Nanobody substitutions against tyrosine--tRNA ligase

The target was a bilaterian tyrosine--tRNA ligase: MADQLSPDEKLNLITRNLQEVLGEEKVKQVLQERELKVYWGTATTGKPHVAYFVPMSKIADFLKAGCEVTILFADLHAYLDNMKAPWELLELRVKYYEQVIKAMLESIGVPLDKLKFVKGTDYQLSREYTLDVYRLSSMVTEHDAKKAGAEVVKQVEHPLLSGLLYPGLQALDEEYLKVDAQFGGVDQRKIFTLAEKYLPSLGYAKRAHLMNPMVPGLTGAKMSSSEEVLDIRVGKIVSVEKVGRQDHQWSASSDDVC

The starting nanobody, numbered sequentially along its chain, was: QVQLVESGGGSVQAGGSLRLSCAASGNVDDLYNVGWFRQAPGKEREGVAALRLIRKRPYYADSVKGRFTVSLDNAKNTVYLQMNSLKPEDTALYYCAASDKFLQDPLLEEGEYDYWGQGTQVTVSA

Predicted starting complex, target first:
């Protein structure tokens, strides 16, 4: 199916219904030569929920266009968020998220052969990544880090250093996942522009950024849940047995999508 | 969908040098690691040297450190293994391998390399 599409038809599938695209010329250039490589990341800080259907609609468009799609499970970020969850629980959450995402995409009916899943800890604890975090930290100002995290990092009276580091980690993931583009909600825009500004300073190529609209029928407080928007009626949500919630297939709680 | 072709093997006396080449073709932009492995008769295959392509960091087995050097020619998509001060113990069939996964230890995670060349024989006589 994707091998029958022209580069322009692929571009249309990739960009349709997005609110904003940064670096669309790079996307066009890649599509003249090969399939686009895209990643979408999510923090595994709770149960997956119906809010995942919103980004899954675009993930399905990417797969239909023949993109190589990477789902990043940000387990290190989840571990560092209050340090409440043991690693064993995070590993179970990753497996559960993977099953739910696959089930959602299968219900949409797109091929999954170009879909892969990566944990942040697969590479984020390496010597190379760690040194790059330090290099990036020597360049990114406190002002830029704070500005980039303003809509995605919880704002508290006494912010933690991890919140200042988070936007830079998200920028580095673009290089370490070897993608052409990062997909996320428009609330990620300032992290994306931080990545465009600072990755070249490390000798890394600038990426394109594909931004989904925030769901307008939900206020800022409800955007993180999205239950009312999706209103899931069918058994498209995979069983929660792997996290000990077999009897609540339809009751997945809302979590923020990082 | 990555093909690897080794060359440069042969016979040499102890103390000599050889340079192995591994030419890669196909979807080479997907690769994270390129490694050299060797298998001597009657022994298990072992990692010798590897290159992590992000930051081009080399890794070496202790047995070859200081004697072998791995390098990359980006223009030719070719990885080289320069082998100096060769010993009879270096006699083995040498394989080039590549992985499209980020490996924790590029020398020890042999099972995570998906693409392999045919091997090239290196023989070091006393």
């Amino acid at each position: 199916m994707a091998d029958q599409l022209s580069p322009d038809e692929k571009l249309n599938l990739i960009t349709r219904n997005l609110q904003e695209v940064l670096g669309e010329e790079k996307v066009k250039q890649v599509l003249q030569e090969r399939e686009l490589k895209v990643y979408w990341g999510t923090a595994t800080t709770g149960k997956p929920h119906v809010a995942y259907f919103v980004p899954m609609s675009k993930i399905a468009d990417f797969l239909k266009a023949g993109c190589e799609v990477t789902i990043l499970f940000a387990d290190l970020h989840a571990y560092l968020d209050n340090m409440k969850a043991p690693w064993e629980l995070l590993e179970l959450r990753v497996k559960y998220y993977e099953q739910v995402i696959k089930a959602m995409l299968e219900s949409i009916g797109v091929p999954l052969d170009k879909l892969k899943f990566v944990k942040g800890t697969d590479y984020q604890l390496s010597r190379e990544y760690t040194l790059d975090v330090y290099r990036l930290s020597s360049m990114v100002t406190e002002h830029d880090a704070k500005k980039a995290g303003a809509e995605v990092v919880k704002q508290v009276e006494h912010p933690l250093l991890s919140g200042l580091l988070y936007p830079g980690l998200q920028a580095l993931d673009e290089e370490y996942l070897k993608v052409d583009a990062q997909f996320g909600g428009v609330d990620q825009r300032k992290i994306f522009t931080l990545a465009e500004k600072y990755l070249p300073s490390l000798g890394y190529a600038k990426r394109a950024h594909l931004m989904n609209p925030m769901v307008p029928g939900l206020t800022g407080a409800k955007m993180s849940s999205s239950e009312e928007v999706l209103d899931i009626r069918v058994g498209k949500i995979v069983s929660v047995e792997k996290v000990g919630r077999q009897d609540h297939q339809w009751s997945a709680s809302s979590d923020d999508v990082c | 969908q990555v093909q690897l072709v080794e060359s440069g093997g042969g016979s040499v006396q102890a103390g000599g040098s050889l340079r192995l080449s591994c030419a890669a073709s196909g979807n080479v932009d997907d690769l994270y690691n390129v490694g050299w492995f060797r298998q001597a008769p009657g022994k298990e295959r072992e990692g010798v040297a590897a290159l992590r392509l992000i930051r081009k960091r080399p890794y070496y087995a202790d047995s070859v450190k200081g004697r072998f050097t791995v390098s990359l020619d980006n223009a030719k998509n070719t990885v080289y293994l320069q082998m100096n001060s060769l010993k009879p113990e270096d006699t083995a069939l040498y394989y080039c391998a590549a992985s499209d996964k980020f490996l924790q230890d590029p020398l020890l995670e042999e099972g995570e390399y998906d693409y392999w060349g045919q091997g090239t024989q290196v023989t070091v006589s006393a």

All complex structures were predicted, and effects on binding were computed from those models rather than measured.

Round 1. D100E lengthened a CDR3 aspartate that only grazed the target's Lys116. The variant was predicted to bind about as well as the starting design, which remained the current lead. Glu100 found no steady partner, and the nanobody's Tyr32 lost a hydrogen bond to the backbone of target Leu177 at no evident net cost.

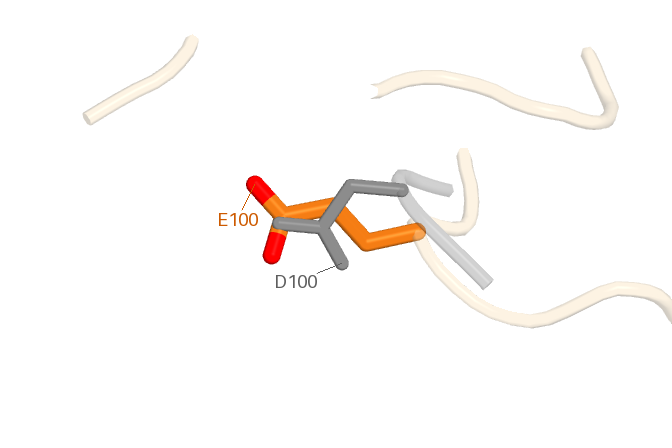
D100E is shown with the old side chain gray and the new one orange; target residues, blue in close-ups, are too distant to appear here. Only one of the repeated predictions is pictured each time, with dashes for its possible hydrogen bonds; the text goes by what most predictions agree on, which may be fewer bonds.

Round 2. D30K, L31N, Y32E and R57N came together. On the target, Lys37 had paired with nanobody Asp30, Lys178 had hydrogen-bonded to the Leu31 backbone, Tyr176 through Lys178 had held Tyr32, and Arg127 and Glu128 had supported Arg57. The set was predicted to bind far worse and could not be placed reliably. Reversing a paired charge and removing a packed ring were both plausible causes.

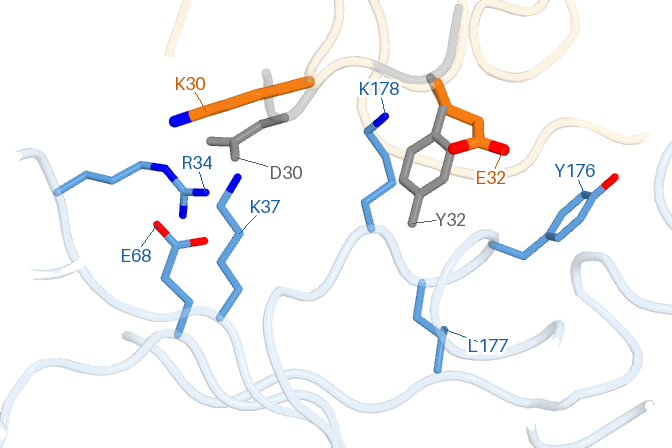
Y32E and D30K are overlaid on the earlier pose, with target Arg34, Lys37, Glu68 and Tyr176 through Lys178.

Round 3. K56R exchanged a CDR2 lysine that had no lasting contact with the target. Predicted binding was essentially unchanged, and the lysine stayed. The arginine did not engage the target either, which probably explained the indifference.

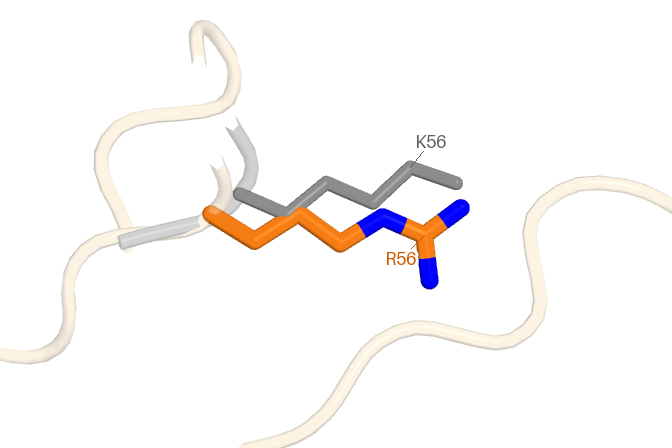
K56R is shown with no target residue near enough to draw.

Round 4. R57K kept the positive charge of the neighboring arginine, which lay against target Arg127 and Glu128. This was predicted to diminish binding greatly, and no dependable binding geometry emerged. Charge alone seemed insufficient. Arginine's flat guanidinium group can stack against another arginine while reaching a carboxylate, something lysine imitates poorly.

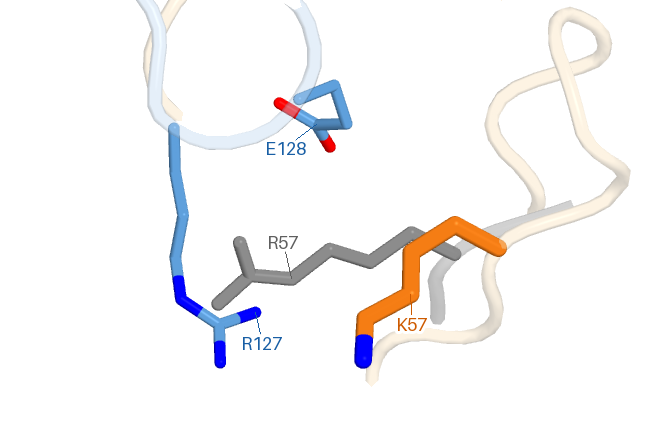
R57K appears beside target Arg127 and Glu128.

Round 5. D30S, I54V, R55S and G111S were combined. Nanobody Asp30 had paired with target Lys37, Ile54 had rested on target Tyr176, and Gly111 had no steady partner. Arg55 had formed a salt bridge with target Asp132 and hydrogen bonds to Tyr204 and the Leu202 backbone. The combination was expected to hurt badly. The complex became uncertain; loss of the Arg55 network was a likely cause, though not an isolated one.

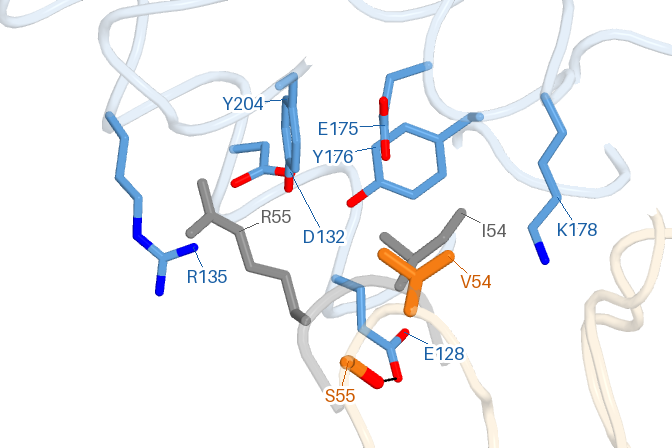
R55S and I54V are shown among target residues including Asp132, Tyr176 and Tyr204.

Round 6. Y32W enlarged the CDR1 tyrosine that packed against target Tyr176 and Lys178 and hydrogen-bonded to the backbone of Tyr176 and Leu177. The variant was predicted to bind worse, with no trustworthy placement. Tryptophan is bulkier and lacks the hydroxyl, so it may have been unable to combine that packing with hydrogen bonding.

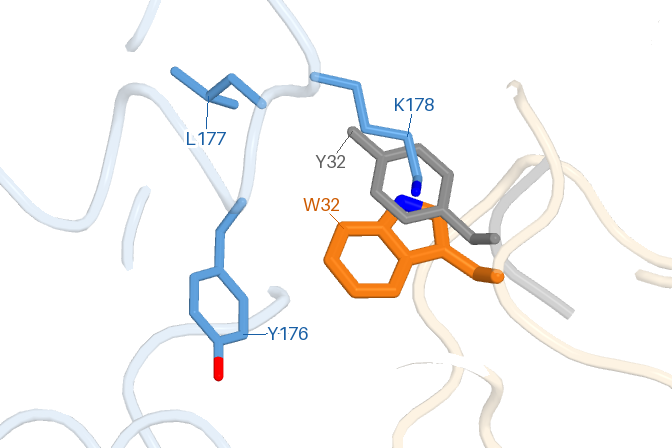
Y32W is drawn with target Tyr176, Leu177 and Lys178.

Round 7. Y59F removed the hydroxyl from a CDR2 tyrosine that hydrogen-bonded to target Glu128. The substitution was predicted to boost binding, and the variant became the current lead. Phe59 only brushed Glu128, and nanobody Tyr32 lost its bond to the target's Leu177 backbone. These losses did not explain the gain, although Glu128 still had a charged partner in nanobody Arg52.

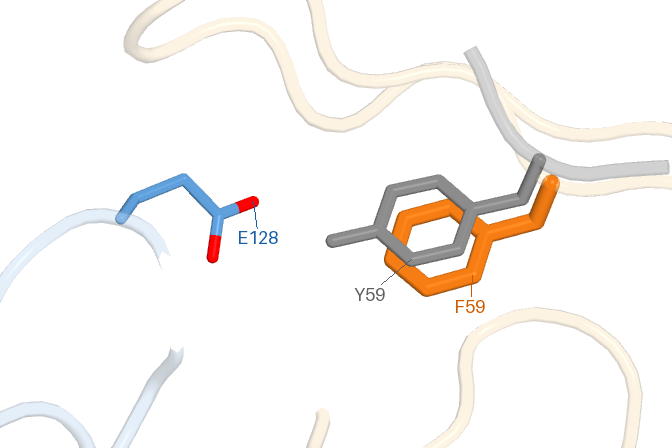
Y59F is shown next to target Glu128.

Round 8. R55F put an aromatic ring in place of the arginine that bonded to target Asp132, Leu202 and Tyr204 and leaned on Glu128. Much weaker binding was predicted, and the nanobody's position was unresolved. Phenylalanine could in principle pack against Tyr204, but its side chain offers neither charge nor hydrogen bonds, which this patch apparently needed.

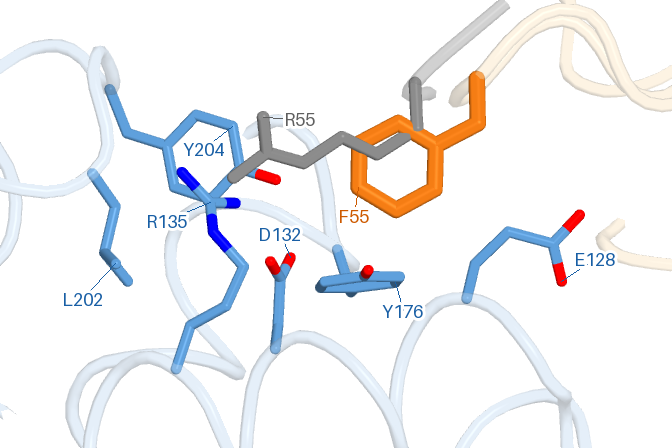
R55F is shown with target Glu128, Asp132, Arg135, Tyr176, Leu202 and Tyr204.

Round 9. D29S, L31F, I54V and R55G altered two loops. In CDR1, Asp29 had lightly touched target Lys37 and Lys178, and Leu31 only the latter. In CDR2, Ile54 had met target Tyr176, while Arg55 held its network around target Asp132. Together they were predicted to diminish binding sharply. No reliable complex was obtained, and removing the Arg55 side chain was the most plausible reason, given round 8.

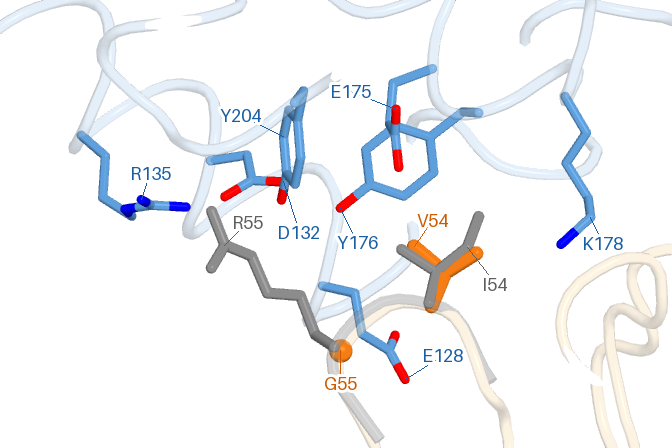
R55G and I54V appear with target residues including Glu128, Asp132, Tyr176 and Tyr204.

Round 10. Y32W was tried on the Phe59 background, where Tyr32 packed against target Tyr176 and Lys178 and bonded to the Tyr176 backbone. It was predicted to bind far worse than the current lead. Trp32 kept the packing but lost the hydrogen bond. Nanobody Phe102 also came off target Tyr176, while Ile54 gained contact with target Glu128. The larger ring thus appeared to sacrifice a polar anchor and disturb nearby packing.

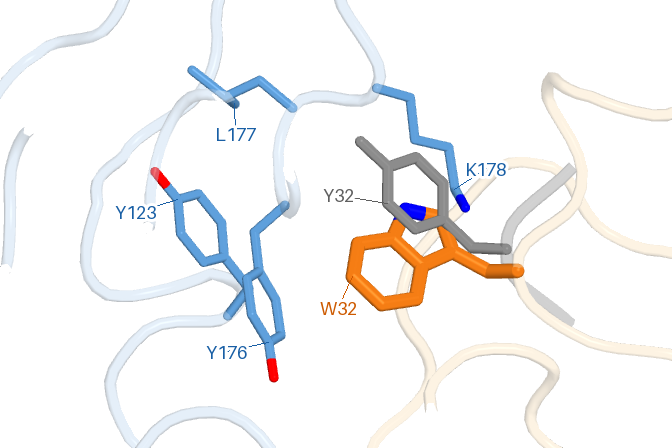
Y32W is shown with target Tyr123, Tyr176, Leu177 and Lys178.

Round 11. L31V, Y32F, R55T and R57Y were made together. Leu31 had skimmed target Lys178, Tyr32 had bonded to target Tyr176, and the arginines at 55 and 57 had paired with target Asp132 and Glu128, respectively. The set was expected to hurt severely, and it left the binding mode undefined. Losing both salt bridges along with the tyrosine hydroxyl probably removed too much polar complementarity.

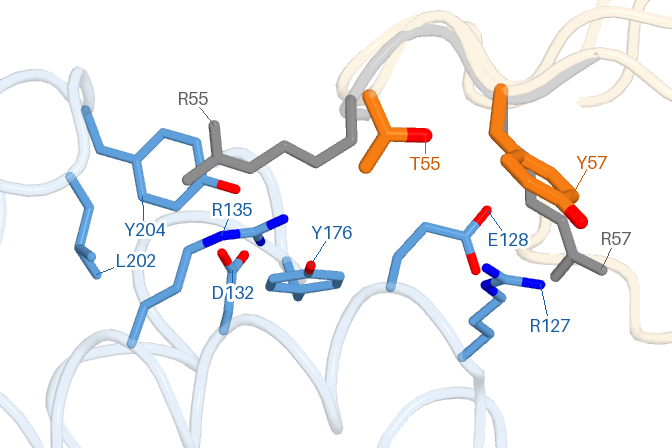
R55T and R57Y are overlaid on the earlier pose, near target residues including Arg127, Glu128, Asp132 and Tyr204.

Round 12. D30N, Q104Y, L108E and E110I changed CDR1 and CDR3. Asp30 had paired with target Lys37 but sat near the like-charged Glu68, and Gln104 had bonded to the target's Asp122 backbone. Leu108 and Glu110 had no steady contacts. This variant was predicted to bind better and became the current lead. Asn30 hydrogen-bonded to both Lys37 and Glu68. Tyr104 lay along target Thr121, Asp122, Tyr123, Leu125 and Ser126, bonding to the backbone of Thr121, Tyr123 and Leu125. Relief of repulsion and broader packing probably contributed, but their shares could not be separated.

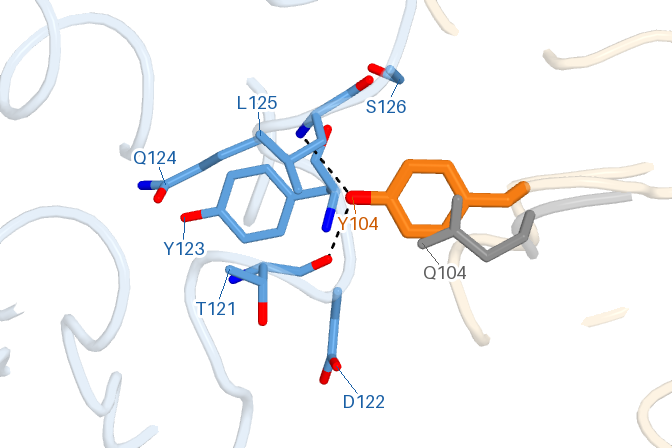
Q104Y is shown with target Thr121 through Ser126.

Round 13. R52Y, R55V, R57P and Y104F replaced the CDR2 arginines paired with target Glu128 and Asp132, as well as the tyrosine on the loop around target Tyr123. The variant was predicted to bind much worse, and its orientation was uncertain. The acidic patch had presumably lost its countercharges, and proline may have distorted CDR2. The effect of the missing Tyr104 hydroxyl could not be judged separately.

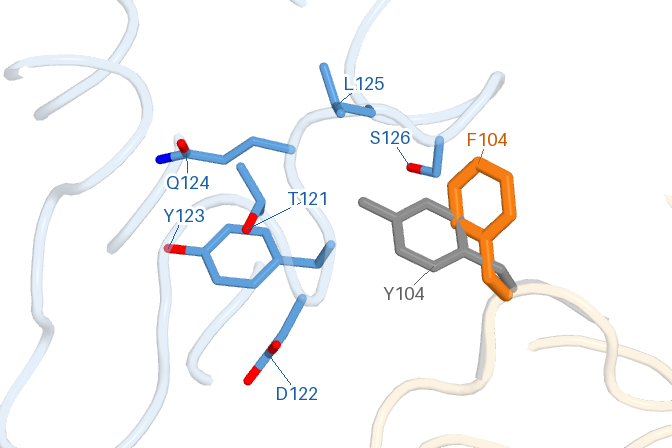
Y104F is overlaid on the earlier pose beside target Thr121 through Ser126.

Round 14. Y32S, R55T, F102Y and Y104H involved all three loops. Tyr32 had engaged target Tyr176 and Lys178, and Arg55 the patch around target Asp132. Phe102 had rested on target Tyr123, Ser126 and Tyr176, with Tyr104 along the adjoining target loop. A large loss of binding was predicted, without a credible docked arrangement. Several anchors had probably weakened at once, so little could be concluded about Phe102 itself.

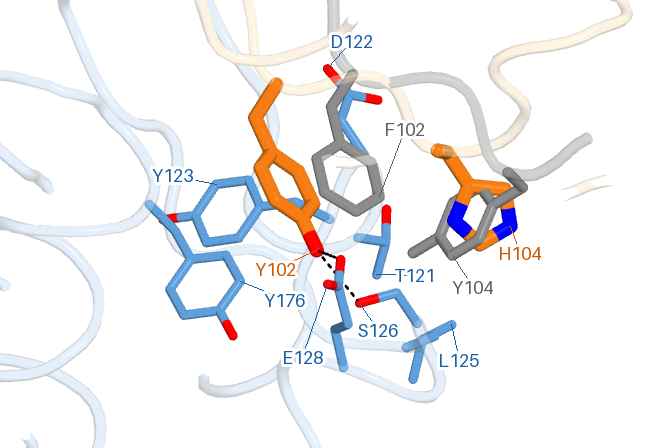
Y104H and F102Y appear with target residues including Tyr123, Ser126 and Tyr176.

Round 15. N30S, R57S, Y104D and I110D came next. Asn30 had bridged target Lys37 and Glu68, Arg57 had met target Arg127 and Glu128, Tyr104 had covered the target loop from Thr121 to Ser126, and Ile110 had no regular partner. These substitutions were expected to hurt greatly. No firm placement resulted. Losing Arg57 was a likely factor, given round 4, and Asp104 may have been unwelcome near target Asp122.

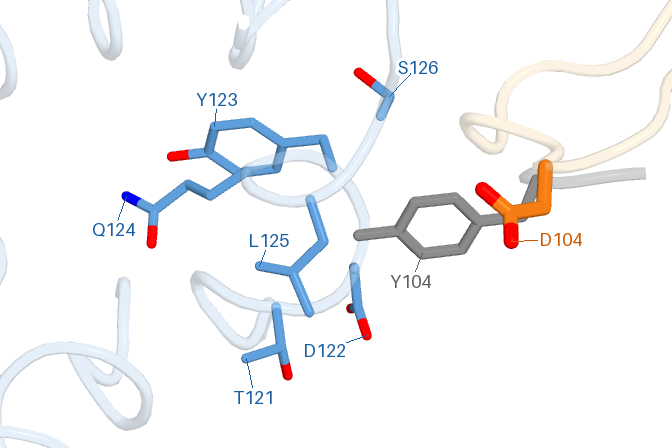
Y104D is drawn with target Thr121 through Ser126.

Round 16. V28I, N30S, I54V and Y104D were combined. Val28 had no stable contact, Asn30 had bonded to target Lys37 and Glu68, Ile54 had touched target Tyr176, and Tyr104 had lined the loop around target Tyr123. The set was predicted to diminish binding steeply. Asp104 did not hold that loop, Ser30 merely grazed target Lys37 and Lys178, and Ile28 stayed unengaged. Val54 packed against target Glu128 and Tyr176, and the nanobody's Leu31 backbone gained a bond to Lys178. The losses at nanobody positions 104 and 30 seemed to outweigh those additions.

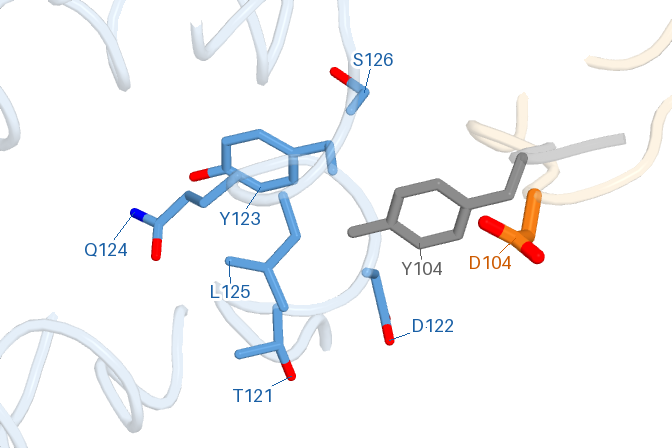
Y104D is shown alongside the target loop from Thr121 to Ser126.

Round 17. L31F, P58T, D100E and D105G changed a leucine that just reached target Lys178 and three residues without steady target contacts. The combination was expected to help, and it became the current lead. Phe31 still only brushed Lys178, Glu100 grazed target Lys116, and Thr58 and Gly105 remained unengaged. Those contacts did not account for the gain. Altered loop shape was one possibility, and D100E alone had been neutral on the starting design.

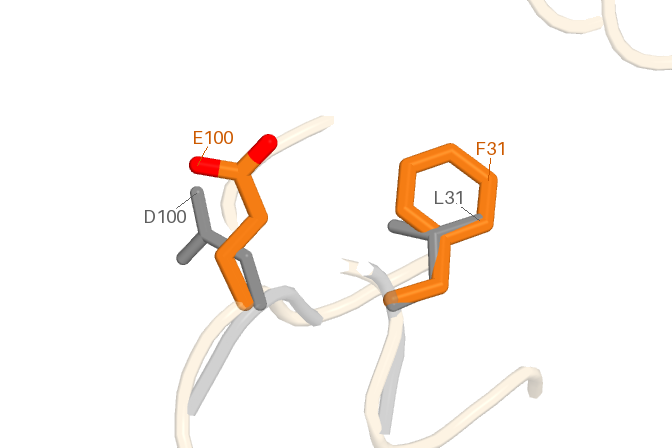
L31F and D100E are shown with no target residue close enough to draw.

The round 17 variant was the best overall and was predicted to bind far better than the start, with moderate confidence in its modelled interface. It carried D30N, L31F, P58T, Y59F, D100E, Q104Y, D105G, L108E and E110I, and its unchanged Asp29 formed a salt bridge with target Arg34.

Its sequence was: QVQLVESGGGSVQAGGSLRLSCAASGNVDNFYNVGWFRQAPGKEREGVAALRLIRKRTFYADSVKGRFTVSLDNAKNTVYLQMNSLKPEDTALYYCAASEKFLYGPLEEIGEYDYWGQGTQVTVSA

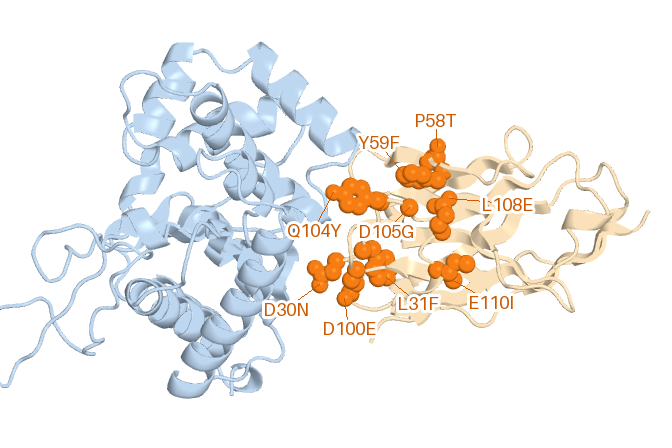
The final complex shows the target in pale blue and the nanobody in pale orange, with side chains that differ from the start as orange spheres.

The predictions favored arginines at nanobody positions 52, 55 and 57, facing target Glu128 and Asp132. The evidence was most direct for Arg55 and Arg57, where single substitutions were very costly, even lysine at 57. Around target Tyr176 and Lys178, they favored a nanobody Tyr32 that could both pack and hydrogen-bond to backbone, supported by hydrophobic Ile54 and Phe102, neither of which was varied alone.

The preferred designs also laid Tyr104 along the target loop from Thr121 to Ser126 and placed a neutral Asn30 between target Lys37 and Glu68, although these arrived together. Phenylalanine was preferred to tyrosine at nanobody position 59. The predictions argued against replacing the CDR2 arginines, putting tryptophan at 32, or using combinations with aspartate at 104. There appeared to be more freedom at peripheral nanobody positions such as 56 and 100.